Student: The target is bacterial deoxyuridine 5'-triphosphate nucleotidohydrolase.

Target sequence: MHTPENRPALTPGLTLVRLPHGEGLDLPAYETAGAAGMDLRAALPADEPMTIRPGERALVPTGFIFEIPAGHEGQIRPRSGLAFKHGITCLNTPGTVDSDYRGEVKVLLVNLGAEDFAVERGMRIAQMVIAPVTRLAIREAGGATTTARGAGGFGSTGTK

Starting minibinder sequence: MSEKEKVEKQIVLTAGMLAFRDNPEDLKGLAKVFVKNAEKNKRDFRAAFSNLEDFREFKRKVENLSAEELVAYLERRLARLQRKLARLS

The two are predicted to dock like this:
């Protein structure tokens, strides 16, 4: 099910500011009614691809500032197609873009493939997902409460 | 390459695979591609593993673990590498 094309701007109050090097790029948009994210494109100079060698990484500009509404965050996620075809993923996933961040969104790509990968202007390099965040009051305690897992974590069987 | 630089690169590559942790089957597919490439191109081997036995263990894990188990293994590997980096700092 597609979101009607008569609403190209993001509906829930997401404001995008286009930077000069982003001129001519499509505005990020949800492409279908069920899409969780919008594609981010490389805002590189025309005819000046950025080559990422195997095992190396590169910070790729997107040409936009995302004014993310309070109570939300931006999450940068990799594209499966780039990963399977070229071994390209991103290191800033889920890279949190805070709601008060006013810098350009950039994508930190890494090449896990065997071949050089050329990032060209306009290439879809990542996805942006806008998600709600919970912000809690922080309190310090003298000791932790007891749970079934105890001090165990990350594959631990617990402290029992 | 210094020991610190090797560990940093290993962290980068491990974290890059874990970017797909919410899609374990995609993560396993990416890991399989990486193993294939590392076998073919020793440059990738030098960039990603401490030694040949480290690579062989990684390959066995990629081949034999379920996708969810592989995520857990990579999370443990990342934690080990991060602790190693802290000792080298």
């Amino acid at each position: 099910m597609h979101t009607p094309e008569n609403r190209p701007a993001l509906t829930p109050g997401l404001t995008l500011v286009r930077l000069p090097h982003g001129e001519g790029l499509d505005l990020p948009a949800y492409e279908t009614a069920g899409a969780a994210g919008m594609d981010l494109r490389a805002a590189l100079p025309a005819d000046e691809p950025m080559t990422i060698r195997p095992g190396e990484r590169a910070l790729v500009p997107t040409g936009f500032i995302f004014e993310i509404p309070a109570g939300h965050e931006g999450q940068i996620r990799p594209r499966s197609g780039l990963a399977f075809k070229h071994g390209i993923t991103c290191l800033n996933t889920p890279g949190t873009v805070d709601s008060d961040y006013r810098g350009e969104v950039k994508v930190l790509l890494v090449n896990l493939g065997a071949e050089d990968f050329a990032v060209e202007r306009g290439m879809r390099i990542a996805q942006m997902v806008i998600a709600p965040v919970t912000r809690l009051a922080i309190r310090e305690a003298g000791g932790a409460t007891t749970t079934a897992r105890g001090a165990g974590g990350f594959g631990s069987t617990g402290t029992k | 390459m210094s020991e610190k630089e090797k560990v940093e690169k290993q962290i980068v590559l491990t974290a890059g695979m874990l970017a797909f942790r919410d899609n374990p089957e995609d993560l396993k597919g990416l890991a399989k591609v990486f193993v294939k490439n590392a076998e073919k191109n020793k440059r990738d081997f030098r960039a990603a593993f401490s030694n040949l036995e480290d690579f062989r263990e990684f390959k066995r894990k990629v081949e034999n673990l379920s996708a969810e188990e592989l995520v857990a293994y990579l999370e443990r590997r990342l934690a080990r590498l991060q602790r190693k980096l802290a000792r080298l700092s």

Tutor: Every structure and every effect on binding here comes from computation, not experiment.

Student: What is the verdict on the binder substitution F34V: a help, a hindrance, or neither for predicted binding?

Tutor: A help. The starting design has no reliable placement on the target, whereas this variant settles with V34, in its second helix, against target L112. The smaller side chain may fit where phenylalanine is too bulky. This becomes the parent sequence, the one to build on and compare against.

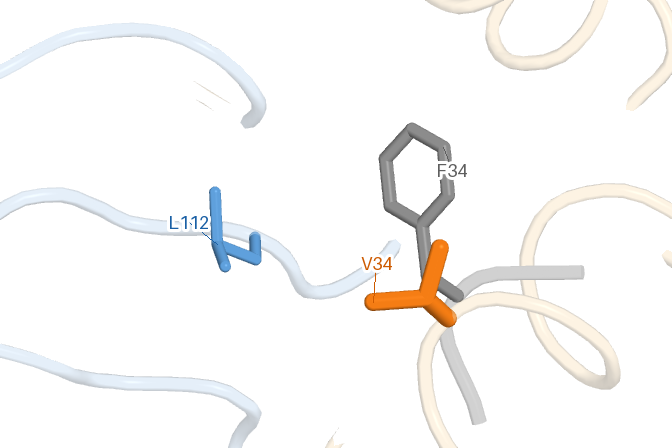
F34V beside target L112, with the old side chain in gray, the new one in orange and target residues in blue. In every panel, a dashed line is a polar contact in that particular model; only those that persist from model to model count as bonds in the text.

Student: True or false: the D26Y variant is predicted to bind less tightly than the parent sequence.

Tutor: True, far less tightly. Binder D26, in the second helix, hydrogen bonds to target S80. With tyrosine, no convincing complex forms, perhaps because a large ring cannot stand in for a short carboxylate.

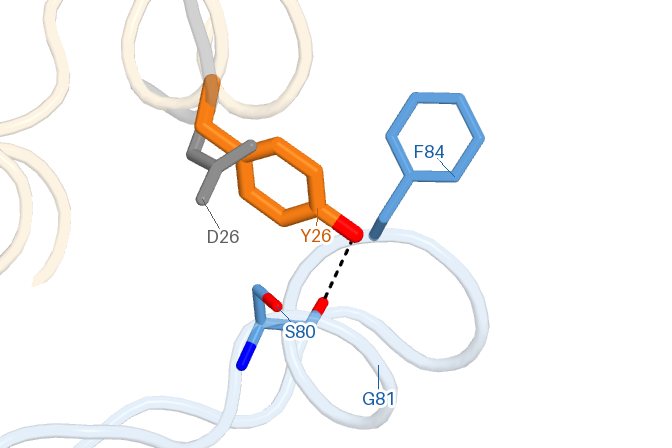
D26Y with target S80, G81 and F84.

Student: What does D26H do to predicted affinity?

Tutor: Reduces it sharply. Histidine can form hydrogen bonds, but the binder's placement again becomes uncertain. Being polar is apparently not enough next to target S80.

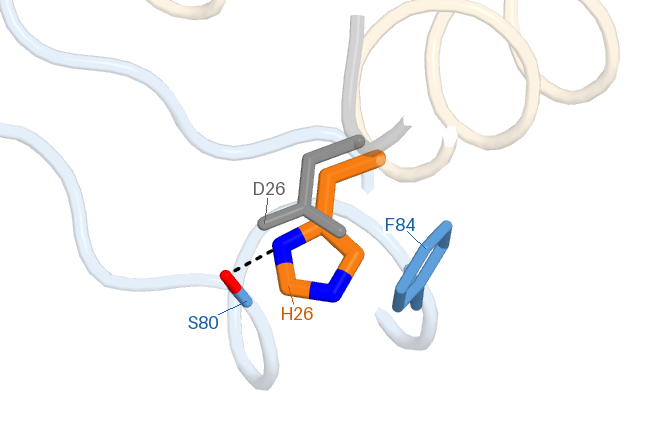
D26H with target S80 and F84.

Student: Is L27V expected to help binding, hinder it, or neither?

Tutor: Hinder it badly, leaving no dependable binding mode. Binder L27, in the second helix, has no lasting contact with the target, so contacts do not explain this. Valine, less suited to helices, might disturb the binder's own fold.

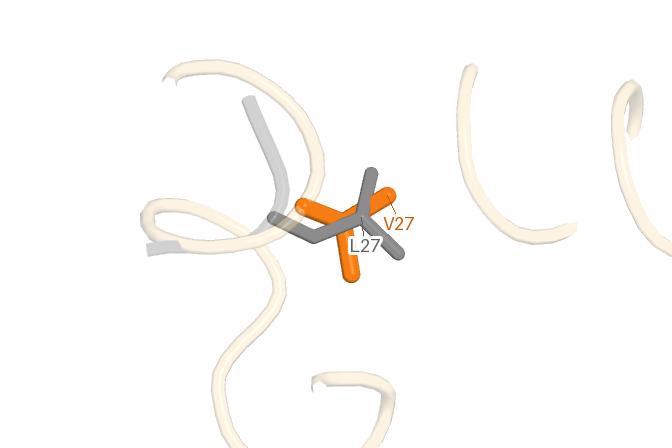
L27V, with no target residue close enough to be drawn.

Student: True or false: M17E weakens modelled binding.

Tutor: True. In the binder's first helix, methionine and glutamate both only graze target L112, so the contacts say little. A charge beside that nonpolar side chain may be unwelcome.

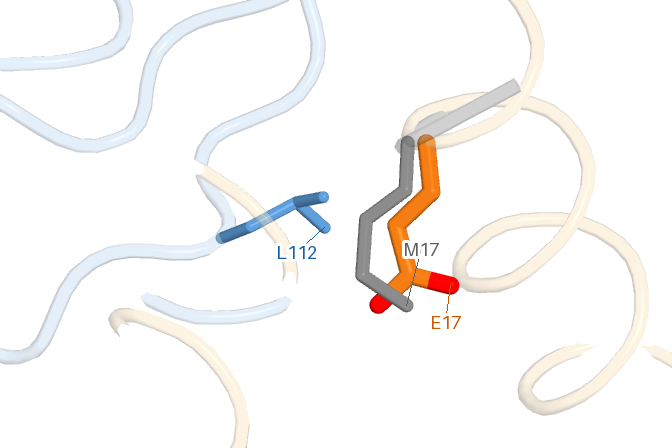
M17E with target L112.

Student: How does computed affinity respond to F20M?

Tutor: It falls steeply. Binder F20, in the first helix, rests against target P78, R79, S80 and A83, and with methionine the binder finds no clear seat. A flexible chain probably covers this patch less well than a flat ring.

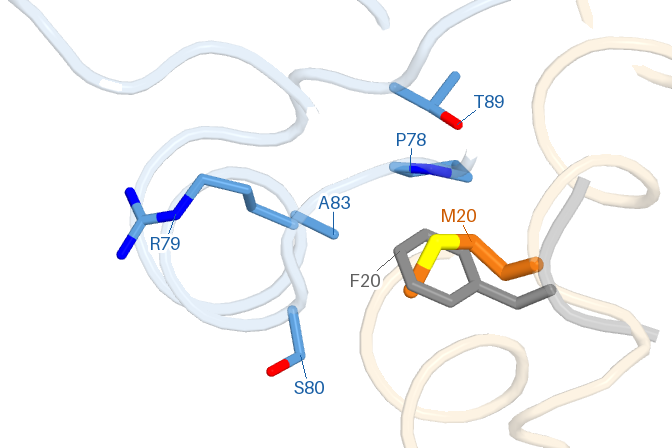
F20M with target P78, R79, S80, A83 and T89.

Student: Your verdict on D44Y: help, hindrance, or neither?

Tutor: Neither, really, in the prediction, so the parent sequence stays. Binder D44, in the third helix, only brushes target P54 and A114. Tyrosine lies against target L112, G113 and A114 and hydrogen bonds to the L112 backbone. But binder L30 leaves target T89 and binder V34 leaves target L112, which may cancel the gain.

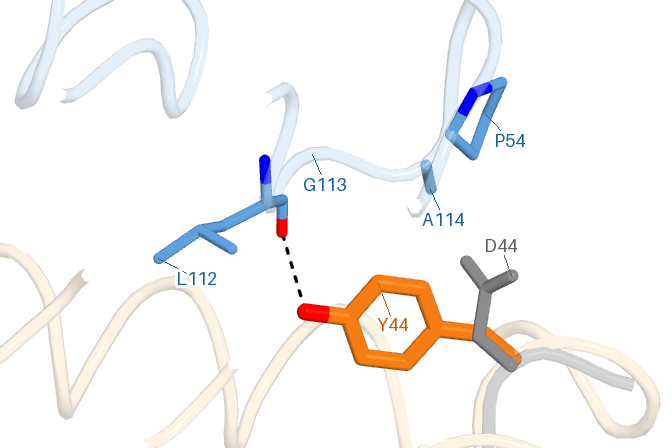
D44Y with target P54, L112, G113 and A114.

Student: True or false: the D26T variant is computed to bind less tightly than the parent sequence.

Tutor: True, by a wide margin. Threonine is small and offers a hydroxyl, yet it gives no trustworthy complex either. Bulk alone cannot explain all three replacements, so aspartate's charge or geometry near target S80 seems to matter.

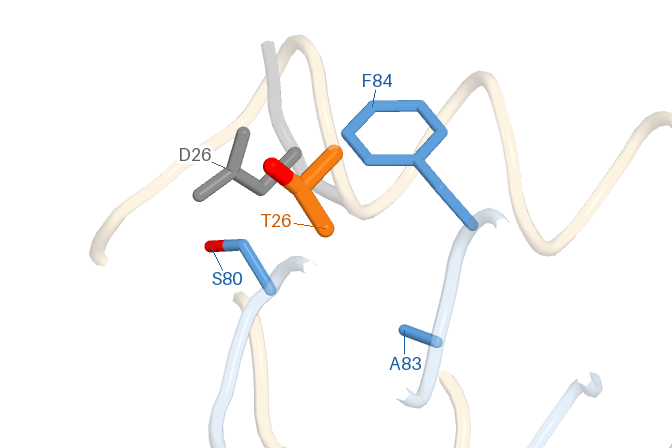
D26T with target S80, A83 and F84.

Student: What does D44L do to predicted affinity?

Tutor: Raises it greatly. Where aspartate hardly reached the target, leucine nestles against target L112, plausibly extending a nonpolar cluster. Binder V12, L13 and N41 also gain contacts with target R57, G55 and P54, respectively. Binder F20 loses target R79, binder L30 loses target G87, and binder D26 loses its hydrogen bond to target S80, so that bond is not always required. D44L joins F34V in the parent sequence.

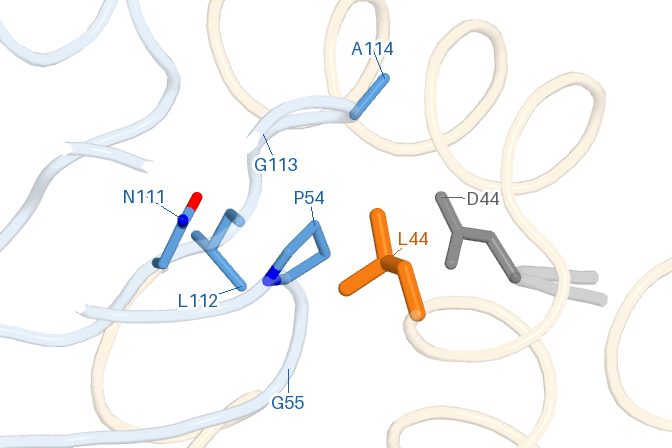
D44L with target P54, G55 and N111 through A114.

Student: Does L30V help or hinder modelled binding, or do neither?

Tutor: It hinders. From the second helix, binder L30 spans target A83 and L112, while valine meets target F84 instead. It seems too short to bridge the target's helix and loop.

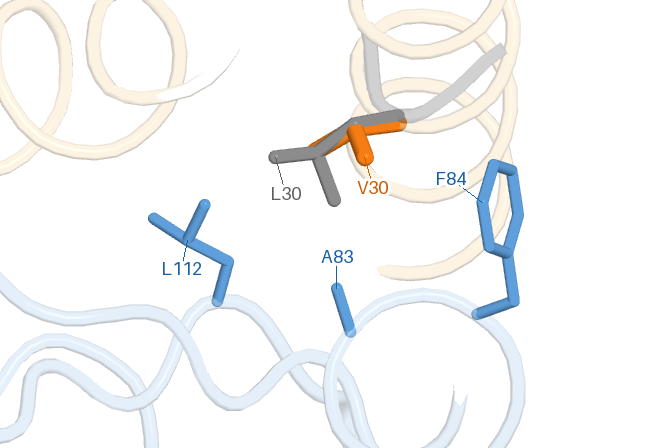
L30V with target A83, F84 and L112.

Student: True or false: K9Y loosens predicted binding.

Tutor: True, and severely. Binder K9, in the first helix, forms a salt bridge with target E56, which tyrosine trades for contact with target G55. The contacts that binder V12, L13 and N41 gained with D44L vanish, although binder D26 and L30 regain target S80 and G87. The charge pair may help hold the binder in position.

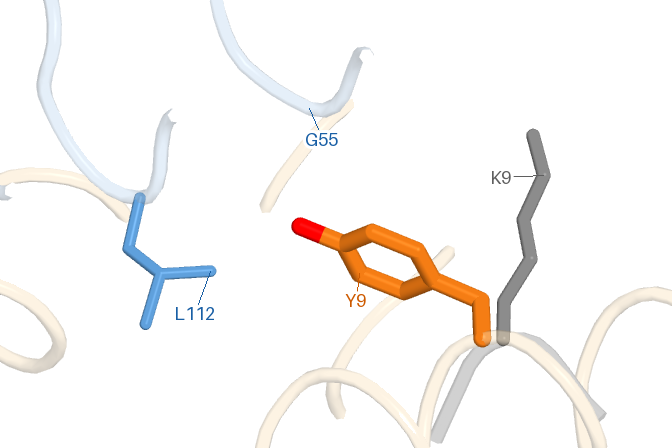
K9Y with target G55 and L112, the old binder laid onto the new pose.

Student: What happens to computed affinity with F20L?

Tutor: It drops. In this parent sequence, phenylalanine touches target P78, S80 and A83, and leucine keeps only P78. Nonpolar character apparently does not replace the ring's reach.

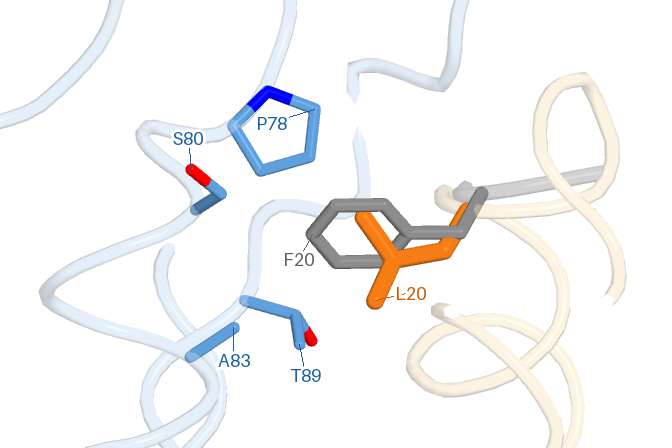
F20L with target P78, S80, A83 and T89.

Student: And K9L: a help, a hindrance, or neither?

Tutor: A hindrance to predicted binding. The salt bridge to target E56 is gone, and leucine merely skims target G55 and R57. Both uncharged replacements fare worse, which suggests that the positive charge is useful.

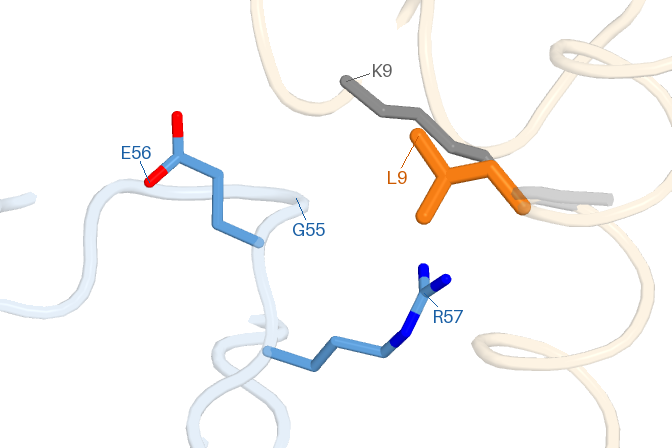
K9L with target G55, E56 and R57.

Student: True or false: the A19Y variant is expected to bind less tightly than the parent sequence.

Tutor: True, much less tightly. Binder A19, in the first helix, sits against target P78. Tyrosine touches target I76, R77, P78, C90 and N92 and hydrogen bonds to the backbone of the first two. However, binder F20 loses target S80 and binder L30 loses target A83. Despite its added contacts, the ring may wedge these residues away from the target's helix.

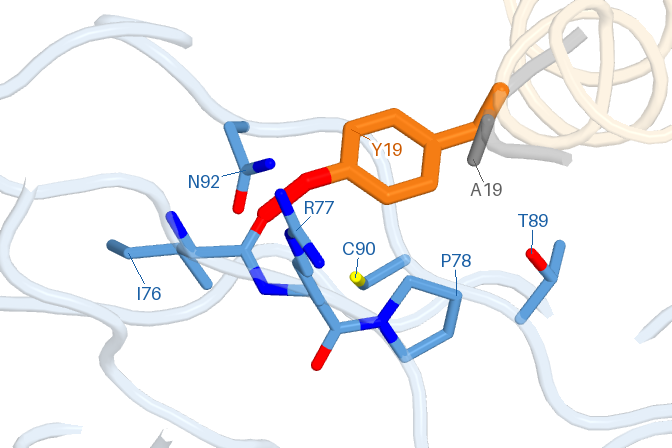
A19Y with target I76, R77, P78, T89, C90 and N92.

Student: What does L44H do to modelled affinity?

Tutor: Reduces it greatly. Histidine gives up target L112 for P54 and A114, hydrogen bonding to the A114 backbone. Binder V12, L13 and V34 lose target R57, G55 and L112, respectively, while binder D26 and L30 regain target S80 and G87. As with tyrosine here, a polar ring gains a backbone bond but seems to unsettle the packing around target L112.

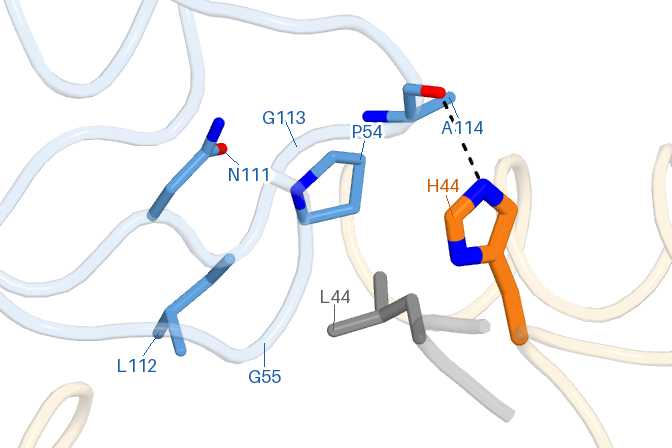
L44H with target P54, G55 and N111 through A114.

Student: Is L30H predicted to help, hinder, or do neither?

Tutor: To hinder. Histidine keeps target A83 and reaches T89 but loses L112, and binder D26 slips off target F84. As with valine, losing the bridge to target L112 is a plausible cause.

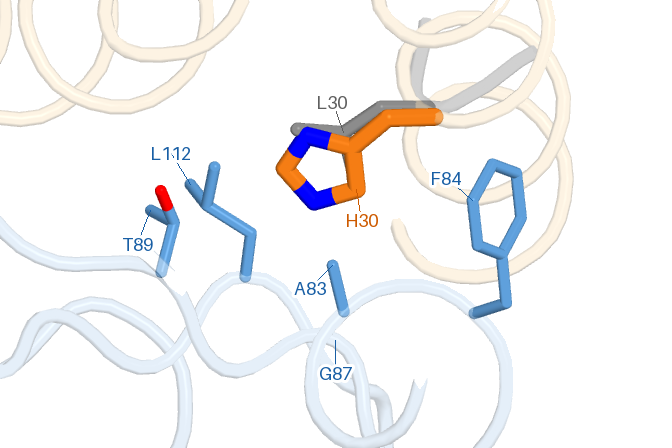
L30H with target A83, F84, G87, T89 and L112.

Student: True or false: N37S weakens computed binding.

Tutor: False; the variant is predicted to bind more tightly. Binder N37, in the second helix, lies against target G113 and A114 and hydrogen bonds to the backbone of target L112. Serine keeps all that and adds a bond to the A114 backbone. Binder D26 also recovers its bond to target S80, and binder L30 gains target G87 and T89, perhaps because the shorter side chain lets the helix settle closer. N37S enters the parent sequence.

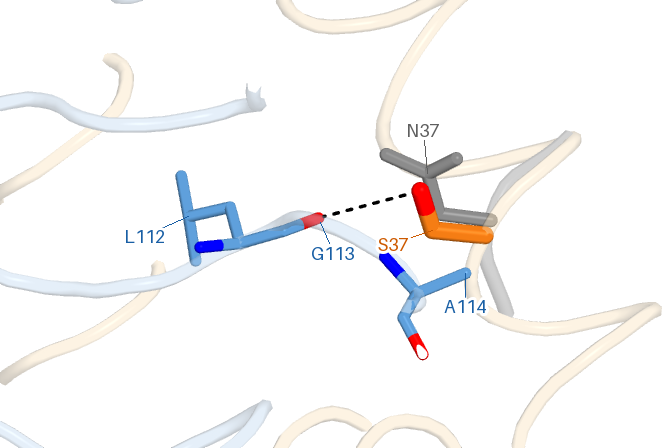
N37S with target L112, G113 and A114.

Student: What does F20N do to predicted affinity?

Tutor: Reduces it. Asparagine keeps target P78 and hydrogen bonds to target T89, but gives up S80 and A83. Binder D22 gains a salt bridge with target R77, while binder D26 loses its bond to target S80. The new polar contacts apparently do not repay the loss of the ring.

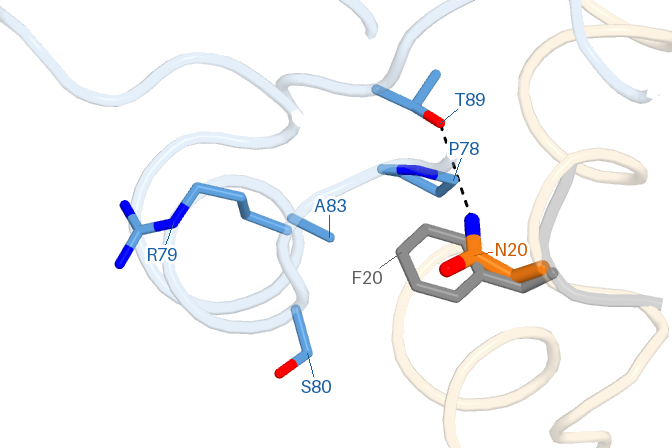
F20N with target P78, R79, S80, A83 and T89.

Student: Which design is best overall?

Tutor: The one carrying F34V, N37S and D44L. It is predicted to bind far better than the start, with a confidently modelled interface.

Final sequence: MSEKEKVEKQIVLTAGMLAFRDNPEDLKGLAKVVVKSAEKNKRLFRAAFSNLEDFREFKRKVENLSAEELVAYLERRLARLQRKLARLS

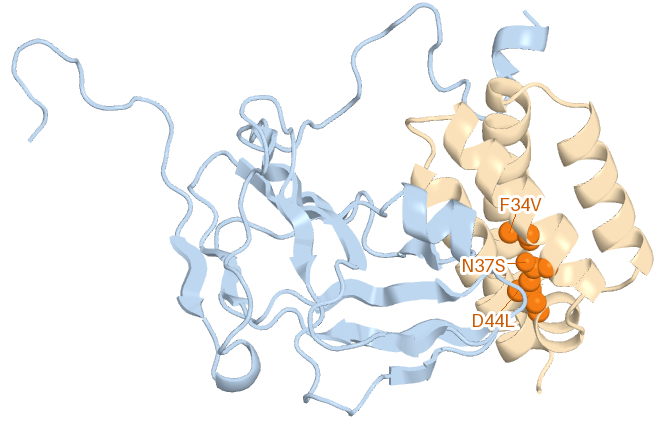
The whole final complex, with the target in pale blue, the binder in pale orange and the side chains from F34V, N37S and D44L as orange spheres.

Student: So what does this target want from a binder?

Tutor: The predictions favor aliphatic side chains gathered around target L112, supplied by binder L13, L30, V34 and L44. Size matters, with valine preferred to phenylalanine at 34 and leucine to valine at 30. They also favor a small hydrogen-bonding residue at binder position 37, facing the backbone of that same target loop.

Elsewhere on the binder, they favor phenylalanine at 20 across target P78, S80 and A83, a small residue at 19, aspartate at 26 near target S80, and lysine at 9 opposite target E56. Binder L27 is worth keeping even without steady target contact.

They disfavor glutamate at binder position 17, histidine in place of leucine at 30 or 44, and bulky rings that add contacts of their own at the cost of existing packing.